Interviewer: The target is a DUF6883 domain-containing protein from Pseudomonadota.

Target sequence: MATMPNADFAVVEDGKLLAYILDPSHKDGWPKGLFLAAQGFNVLDVESVRDALLVHGRTNQVSETVQTAFGVKYRVDGPMRAPAGDVQVRTVWQIDTGQTAPRFVTMVPLPRRL

Starting binder: NNISKKRIGLMLIYNLQFAVARGDEKNIEKIFKFLKENPEILKEMIEMDHEEVIKKFGKEAVEKVIKMLKKLLEEVEQ

Structure prediction before any mutation:
């Protein structure tokens, strides 16, 4: 499997960080912020979180490609480097139709290996 | 809101536990600056249930951090 297309141009939008993953009022996002804090990320250091997500998307292989009505989603599975050690996560990215740069959609922790 | 304060407080307890364990004074001061500006969150961190954090870091480590937070609250309220 290859890395996602245009990974070097990937972006993590401020809204995904500030109004979703690190937003304590967001029902679906706040558990992801708690997960990151438990891996040693300082949640007040938004740029360290952004950098870790970008590195994860650039350095791990695509595990699944999904065609959607609005573009192509890439599921990227593998270790994310966190301050407390590597942790297995999935990041999801989308290249919108007519665009070239992947944008961050979401992340989820992955279960431990068997 | 109160739910958001509890959620931020829990995240920051993890951050502070890691920073203290590593002797990361820069991150400790960054967190303390935020808590001085947000005393309602500081109070919540002291008063919340610490059972999950204790399971991860141990009772002694968590008690040390809570003592630091109580001292900080005294400074804010003076």
């Amino acid at each position: 499997m290859a890395t996602m297309p245009n990974a070097d141009f990937a972006v993590v939008e401020d809204g995904k960080l500030l109004a979703y993953i690190l937003d304590p009022s967001h029902k679906d996002g706040w558990p992801k912020g708690l997960f990151l804090a438990a891996q040693g990320f300082n949640v007040l250091d938004v740029e360290s979180v952004r950098d870790a997500l970008l590195v994860h998307g650039r350095t791990n292989q695509v595990s699944e490609t999904v065609q959607t009505a609005f573009g192509v989603k890439y599921r990227v599975d593998g270790p994310m480097r966190a301050p407390a050690g590597d942790v297995q996560v999935r990041t999801v990215w989308q290249i919108d139709t007519g665009q070239t740069a992947p944008r961050f959609v979401t992340m989820v922790p992955l279960p431990r290996r068997l | 809101n109160n739910i958001s304060k509890k959620r931020i407080g829990l995240m920051l307890i993890y951050n502070l536990q890691f920073a203290v364990a590593r002797g990361d004074e820069k991150n400790i001061e960054k967190i303390f600056k935020f808590l001085k500006e947000n005393p309602e969150i500081l109070k919540e961190m002291i008063e919340m249930d610490h059972e999950e954090v204790i399971k991860k870091f141990g009772k002694e480590a968590v008690e040390k951090v809570i003592k630091m937070l109580k001292k900080l609250l005294e400074e804010v309220e003076q």

No binder here has been made or tested; all structures and binding effects are predictions.

In the first round, which way does affinity move with binder mutations L12M and K30R?

Designer: Downward, by prediction. On the binder's first helix, L12 rests against target L44; on its second, K30 only grazes target N42, L44 and D45. Both swaps preserve the general chemistry, yet the variant has no reliable pose, leaving the cause unclear. The starting design remains the reference.

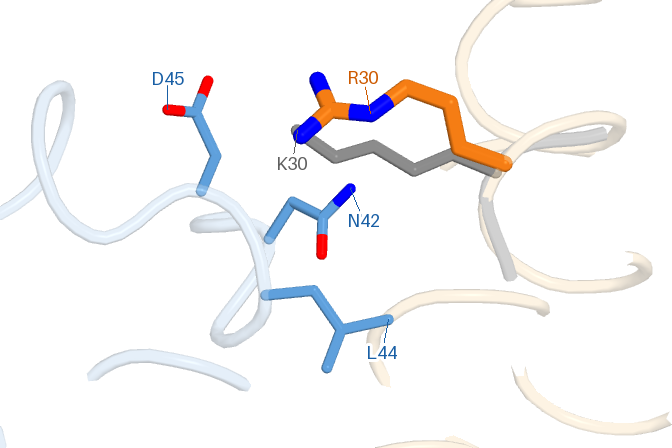
K30R, overlaid on the reference pose near target N42, L44 and D45, with the old side chain gray, the new orange and target residues blue. Only one of the repeated predictions is pictured each time, with dashes for its possible hydrogen bonds; the text follows the consensus of the predictions, so the two can differ.

Interviewer: Does Y14R with N27A outperform the reference?

Designer: No, it is predicted to underperform. Binder Y14 covers target L34, A37 and A38, while second-helix N27 hydrogen-bonds to target N42. No convincing pose emerges. Arginine brings charge to a nonpolar patch and alanine cannot make that side-chain bond, so either could be responsible.

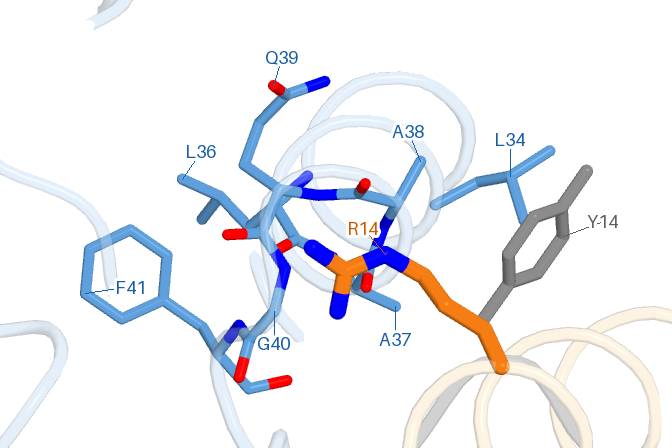
Y14R, overlaid on the reference pose near target L34, A37 and A38.

Interviewer: Is the combination of R7I, M11N and L12A enhancing, neutral or detrimental?

Designer: Strongly detrimental in the model, with no dependable pose. Binder R7 lies against target P24 and W30 and hydrogen-bonds to the P24 backbone. M11 nestles among target W30, G33, L34, A37 and V43. Losing arginine's donors while shortening the nonpolar side chains at 11 and 12 plausibly undermines much of the first helix's grip.

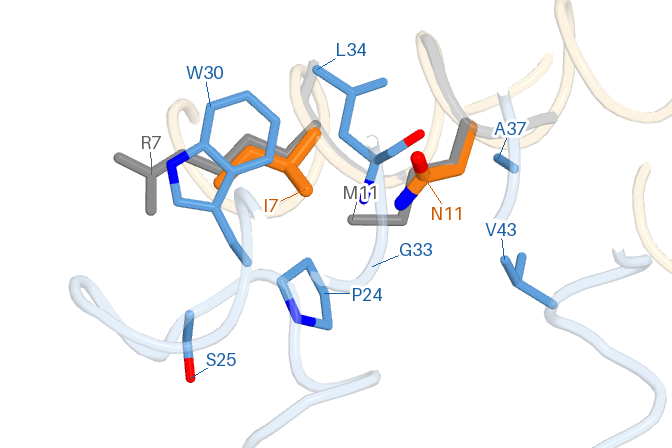
M11N and R7I, overlaid on the reference pose near target P24, W30, L34 and V43.

Interviewer: Would passing over Y14F with F18Y mean missing a better binder?

Designer: Yes, it is predicted to bind better and becomes the reference. The aromatic rings stay, but position 14 loses a hydroxyl and 18 gains one. F14 keeps only target L34, while position 18 goes from target A38, Q39, G40 and A84 to A37 and A38. Binder S4 also leaves target P24, and R7 loses its backbone bond and its contact with target W30. These contacts don't explain the gain.

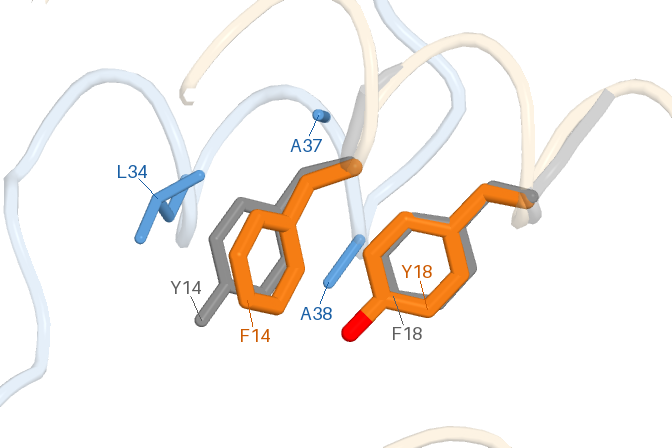
F18Y and Y14F near target L34, A37 and A38, with the old binder overlaid on the new pose.

Interviewer: Are M11Q, L12R and Y18R together harmful or helpful?

Designer: Very harmful, the prediction suggests. Binder M11 now touches target L22, G33 and V43, L12 touches V43 and L44, and Y18 touches A37 and A38. That surface is largely nonpolar, and covering it with an amide and charged groups probably explains why no credible pose appears.

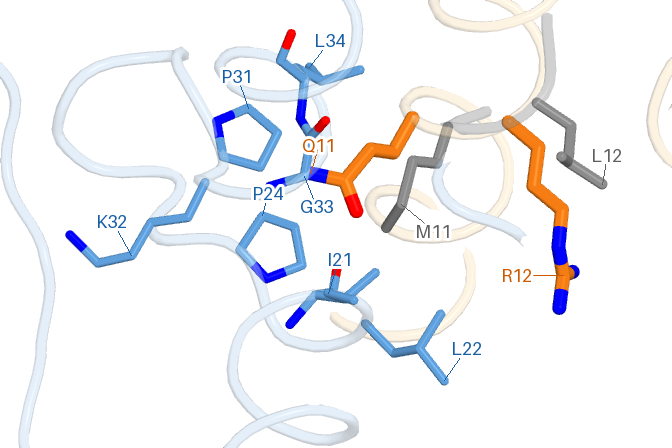
M11Q and L12R, overlaid on the reference pose near target L22, P24, G33 and L34.

Interviewer: Where do K5I and N15S take the affinity?

Designer: Sharply upward in the prediction, so both are carried forward. Position 5 has no stable target contact before or after. S15 keeps asparagine's hydrogen bonds to the backbone of target F41 and V43 but stops touching N42. The pose shifts: binder S4 returns to target P24, R7 regains its backbone bond and target W30, and Y18 leaves target A37. The smaller serine may let the helix seat better, though K5I could also contribute.

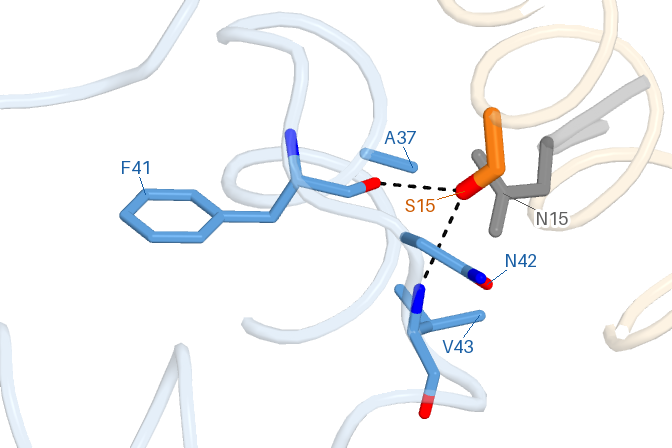
N15S beside target A37, F41, N42 and V43.

Interviewer: Is it fair to say N27L with F34S beats this reference?

Designer: No, it is expected to bind far worse, and its pose is uncertain. Both sit on the second helix, where N27 hydrogen-bonds to target N42 and F34 leans on target L44. Leucine cannot supply that bond, and serine offers little to cover a leucine, so this helix probably loses both holds.

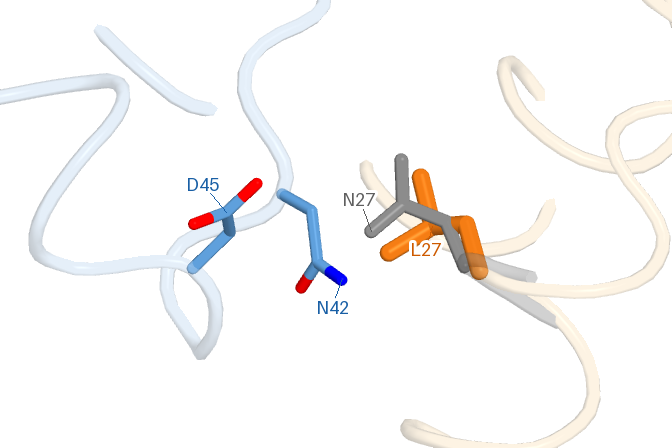
N27L, overlaid on the reference pose near target N42 and D45.

Interviewer: How would you classify L10A with F14Y?

Designer: Neutral, as computed, so the reference stands. Position 10 goes from resting on target L34 to merely brushing it. Y14 covers target L34, A37 and A38, just as F14 does in this reference, and binder M11 trades target L22 for W30. Unless the effects cancel, neither leucine's bulk at 10 nor the hydroxyl at 14 matters much.

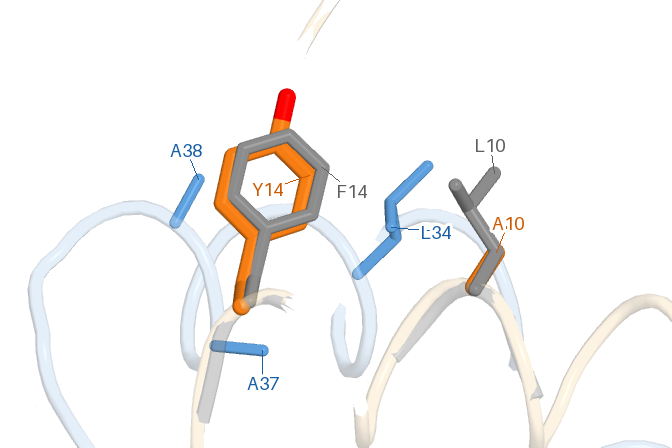
F14Y and L10A beside target L34, A37 and A38.

Interviewer: Would skipping R7K with I31G cost us a better binder?

Designer: No, predicted binding declines steeply. K7 still touches target P24 and W30 but lacks arginine's backbone bond. On the second helix, I31 fits against target N42 and L44, whereas glycine scarcely reaches L44 and tends to destabilize helices. Binder S4 also loses target P24, and L12 loses V43, although Y18 gains Q39. Keeping the charge at 7 is not enough to rescue this pair.

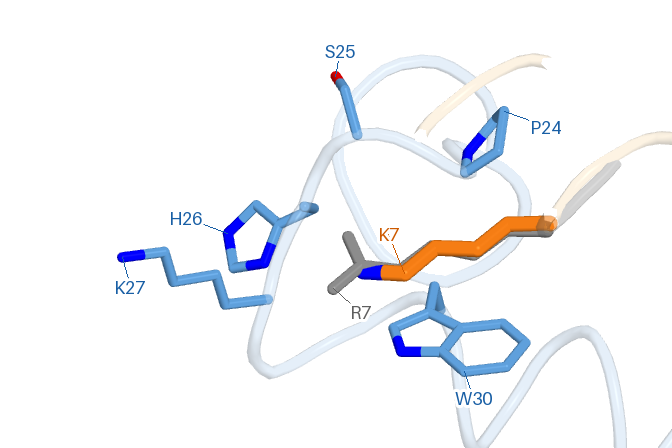
R7K beside target P24, S25 and W30.

Interviewer: Do L10F, Y18M and F34Q help or harm?

Designer: They harm predicted binding greatly, leaving no trustworthy pose. In the reference, binder Y18 hydrogen-bonds to the backbone of target A38 and touches A38, G40 and A84; methionine has no hydroxyl to offer there. Glutamine makes a polar replacement for F34 against target L44, and F10 might crowd target L34. Their shares can't be separated.

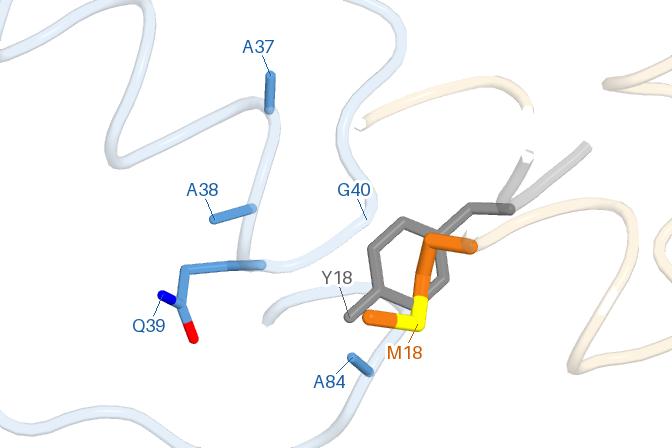
Y18M beside target A38, G40 and A84.

Interviewer: Which way does affinity go with F14V and I31S?

Designer: Down, in the model. Of target L34, A37 and A38, valine retains only A37, and S31 just skims target N42 and L44. Binder K30 picks up target L44 and K56 picks up A38, but these apparently don't compensate for shrinking the nonpolar side chains.

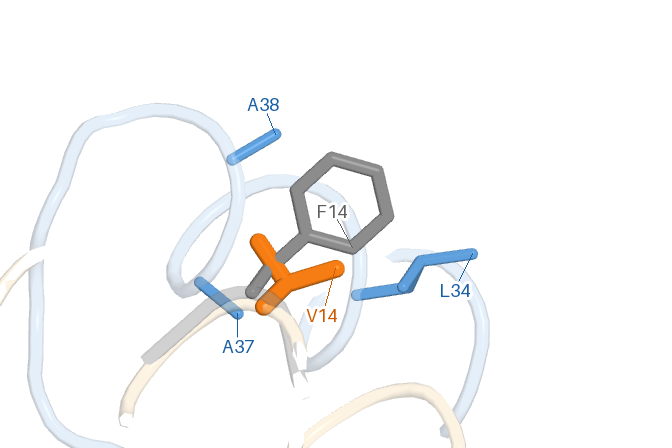
F14V beside target L34, A37 and A38.

Interviewer: Does the variant with R7L, F14Y and R22W outperform the reference?

Designer: No, it is predicted to fall short. L7 stays against target P24 and W30 without the backbone bond. Y14 preserves the ring's contacts, and W22 extends arginine's contact with target P83 to G40 and A84. Binder M11 exchanges target L22 for P24 and W30. Since F14Y appeared tolerated earlier, I suspect the lost bond, though tryptophan may share the blame.

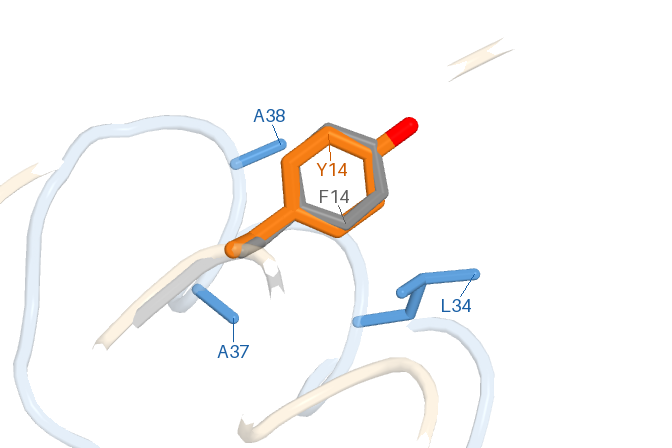
F14Y beside target L34, A37 and A38.

Interviewer: Enhancing, neutral or detrimental: R7I, M11R and R22Q?

Designer: Heavily detrimental, by prediction. I7 keeps target P24 and W30 but loses the backbone bond, and binder S4 leaves P24. R11 retains methionine's contacts, adds target P24, and hydrogen-bonds to the backbone of target I21, L22 and W30. Q22 bonds to the target's P83 backbone. New hydrogen bonds guarantee nothing: burying a charge at 11 may cost more in lost hydration than they repay.

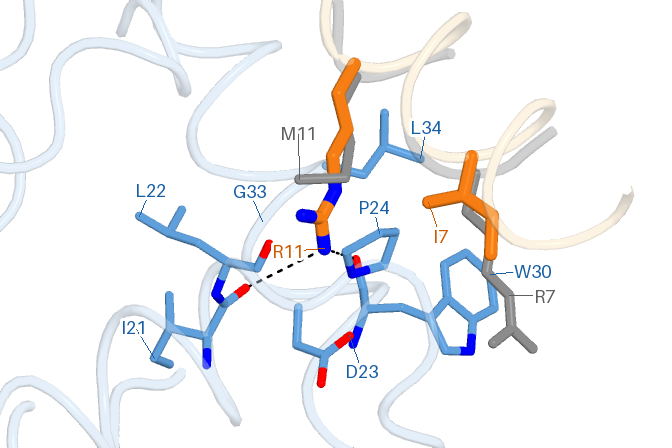
M11R and R7I beside target I21, L22, P24 and W30.

Interviewer: If we leave out S4A, I8M and A21K, do we miss a better binder?

Designer: Yes, predicted binding improves, making this the reference. Positions 4 and 8 touch target P24 before and after, position 21 has no lasting target contact either way, and binder L10 gains target W30. Alanine favors helices and flexible methionine may fit the proline ring well, but no mutation can claim the gain alone.

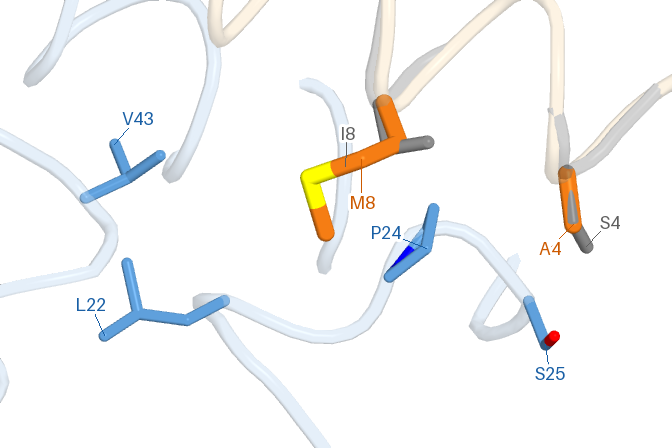
S4A and I8M near target L22, P24, S25 and V43.

Interviewer: Is F14Y with S15L helpful or harmful?

Designer: Severely harmful, as modelled, with no reliable pose. Tyrosine at 14 has fitted against target L34, A37 and A38 before, which points toward S15L. Leucine lacks serine's hydroxyl for bonding to the backbone of target F41 and V43, and its bulk may push the helix away.

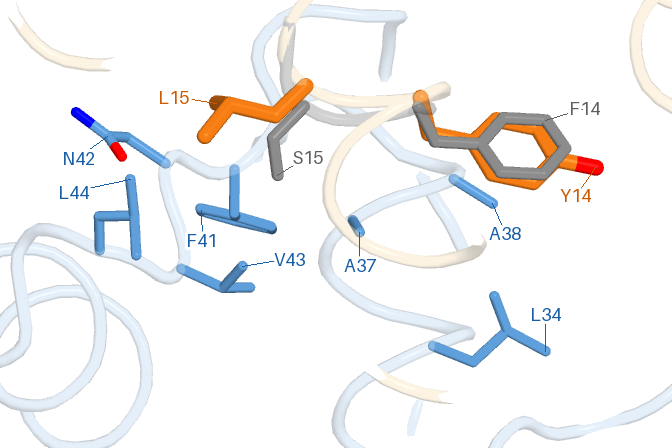
S15L and F14Y near target L34, A37, F41 and V43.

Interviewer: Where does affinity move with M8Q and I31L?

Designer: Predicted affinity stays about level, and the reference is retained. Q8 still touches target P24, and L31 keeps target N42 and L44, though binder L12 loses target V43. Position 8 seems to accept a polar tip, and leucine preserves the nonpolar bulk that glycine and serine lack at 31.

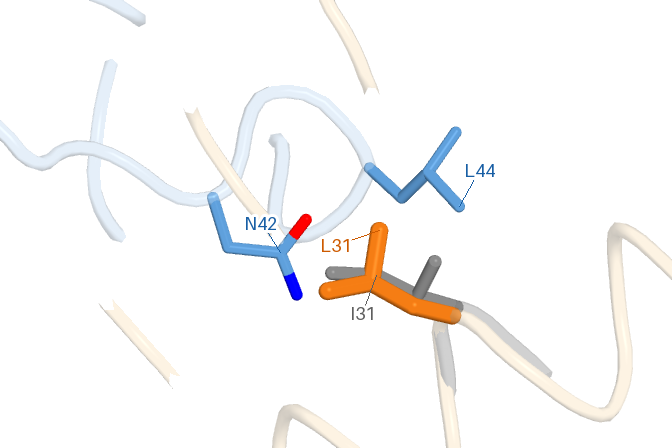
I31L beside target N42 and L44.

Interviewer: Which design is best overall?

Designer: The one carrying S4A, K5I, I8M, Y14F, N15S, F18Y and A21K. It has a confidently modelled interface and is predicted to bind far better than the start.

Final binder: NNIAIKRMGLMLIFSLQYAVKRGDEKNIEKIFKFLKENPEILKEMIEMDHEEVIKKFGKEAVEKVIKMLKKLLEEVEQ

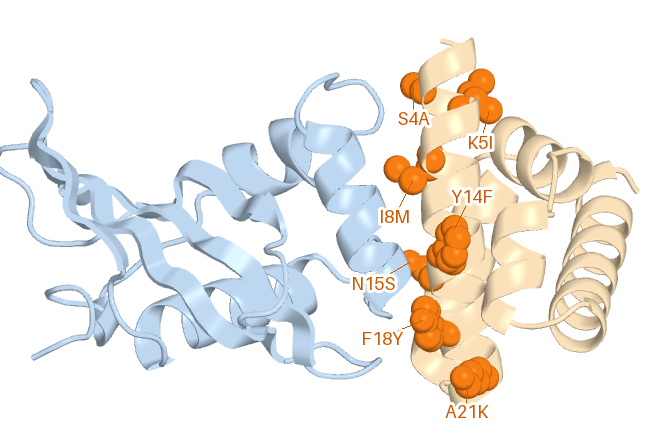
The final complex, with the target pale blue, the binder pale orange and side chains that differ from the start as orange spheres.

Interviewer: What does this target want from a binder?

Designer: The predictions favor a helix combining nonpolar packing with hydrogen bonds to the target's backbone, though every round mixes mutations, so individual preferences are inferences. They favor arginine at binder position 7 for target P24 and W30, methionine at 11 for target L22, G33, L34 and V43, and leucine at 12 for target V43 and L44. Position 14 suits an aromatic ring over target L34, A37 and A38. Small, polar serine at 15 serves the backbone of target F41 and V43, and tyrosine at 18 that of A38.

On the second helix, they favor N27 bonding to target N42, with isoleucine or leucine at 31 and phenylalanine at 34 covering target L44. Binder K30 adds a salt bridge to target D45 in the final model. Positions 8 and 10 look more forgiving.

The predictions argue against replacing R7, putting polar or charged groups at 11 or 34, straying from leucine at 12, giving up the ring at 14 or 18, placing nonpolar bulk at 15, or shrinking 31.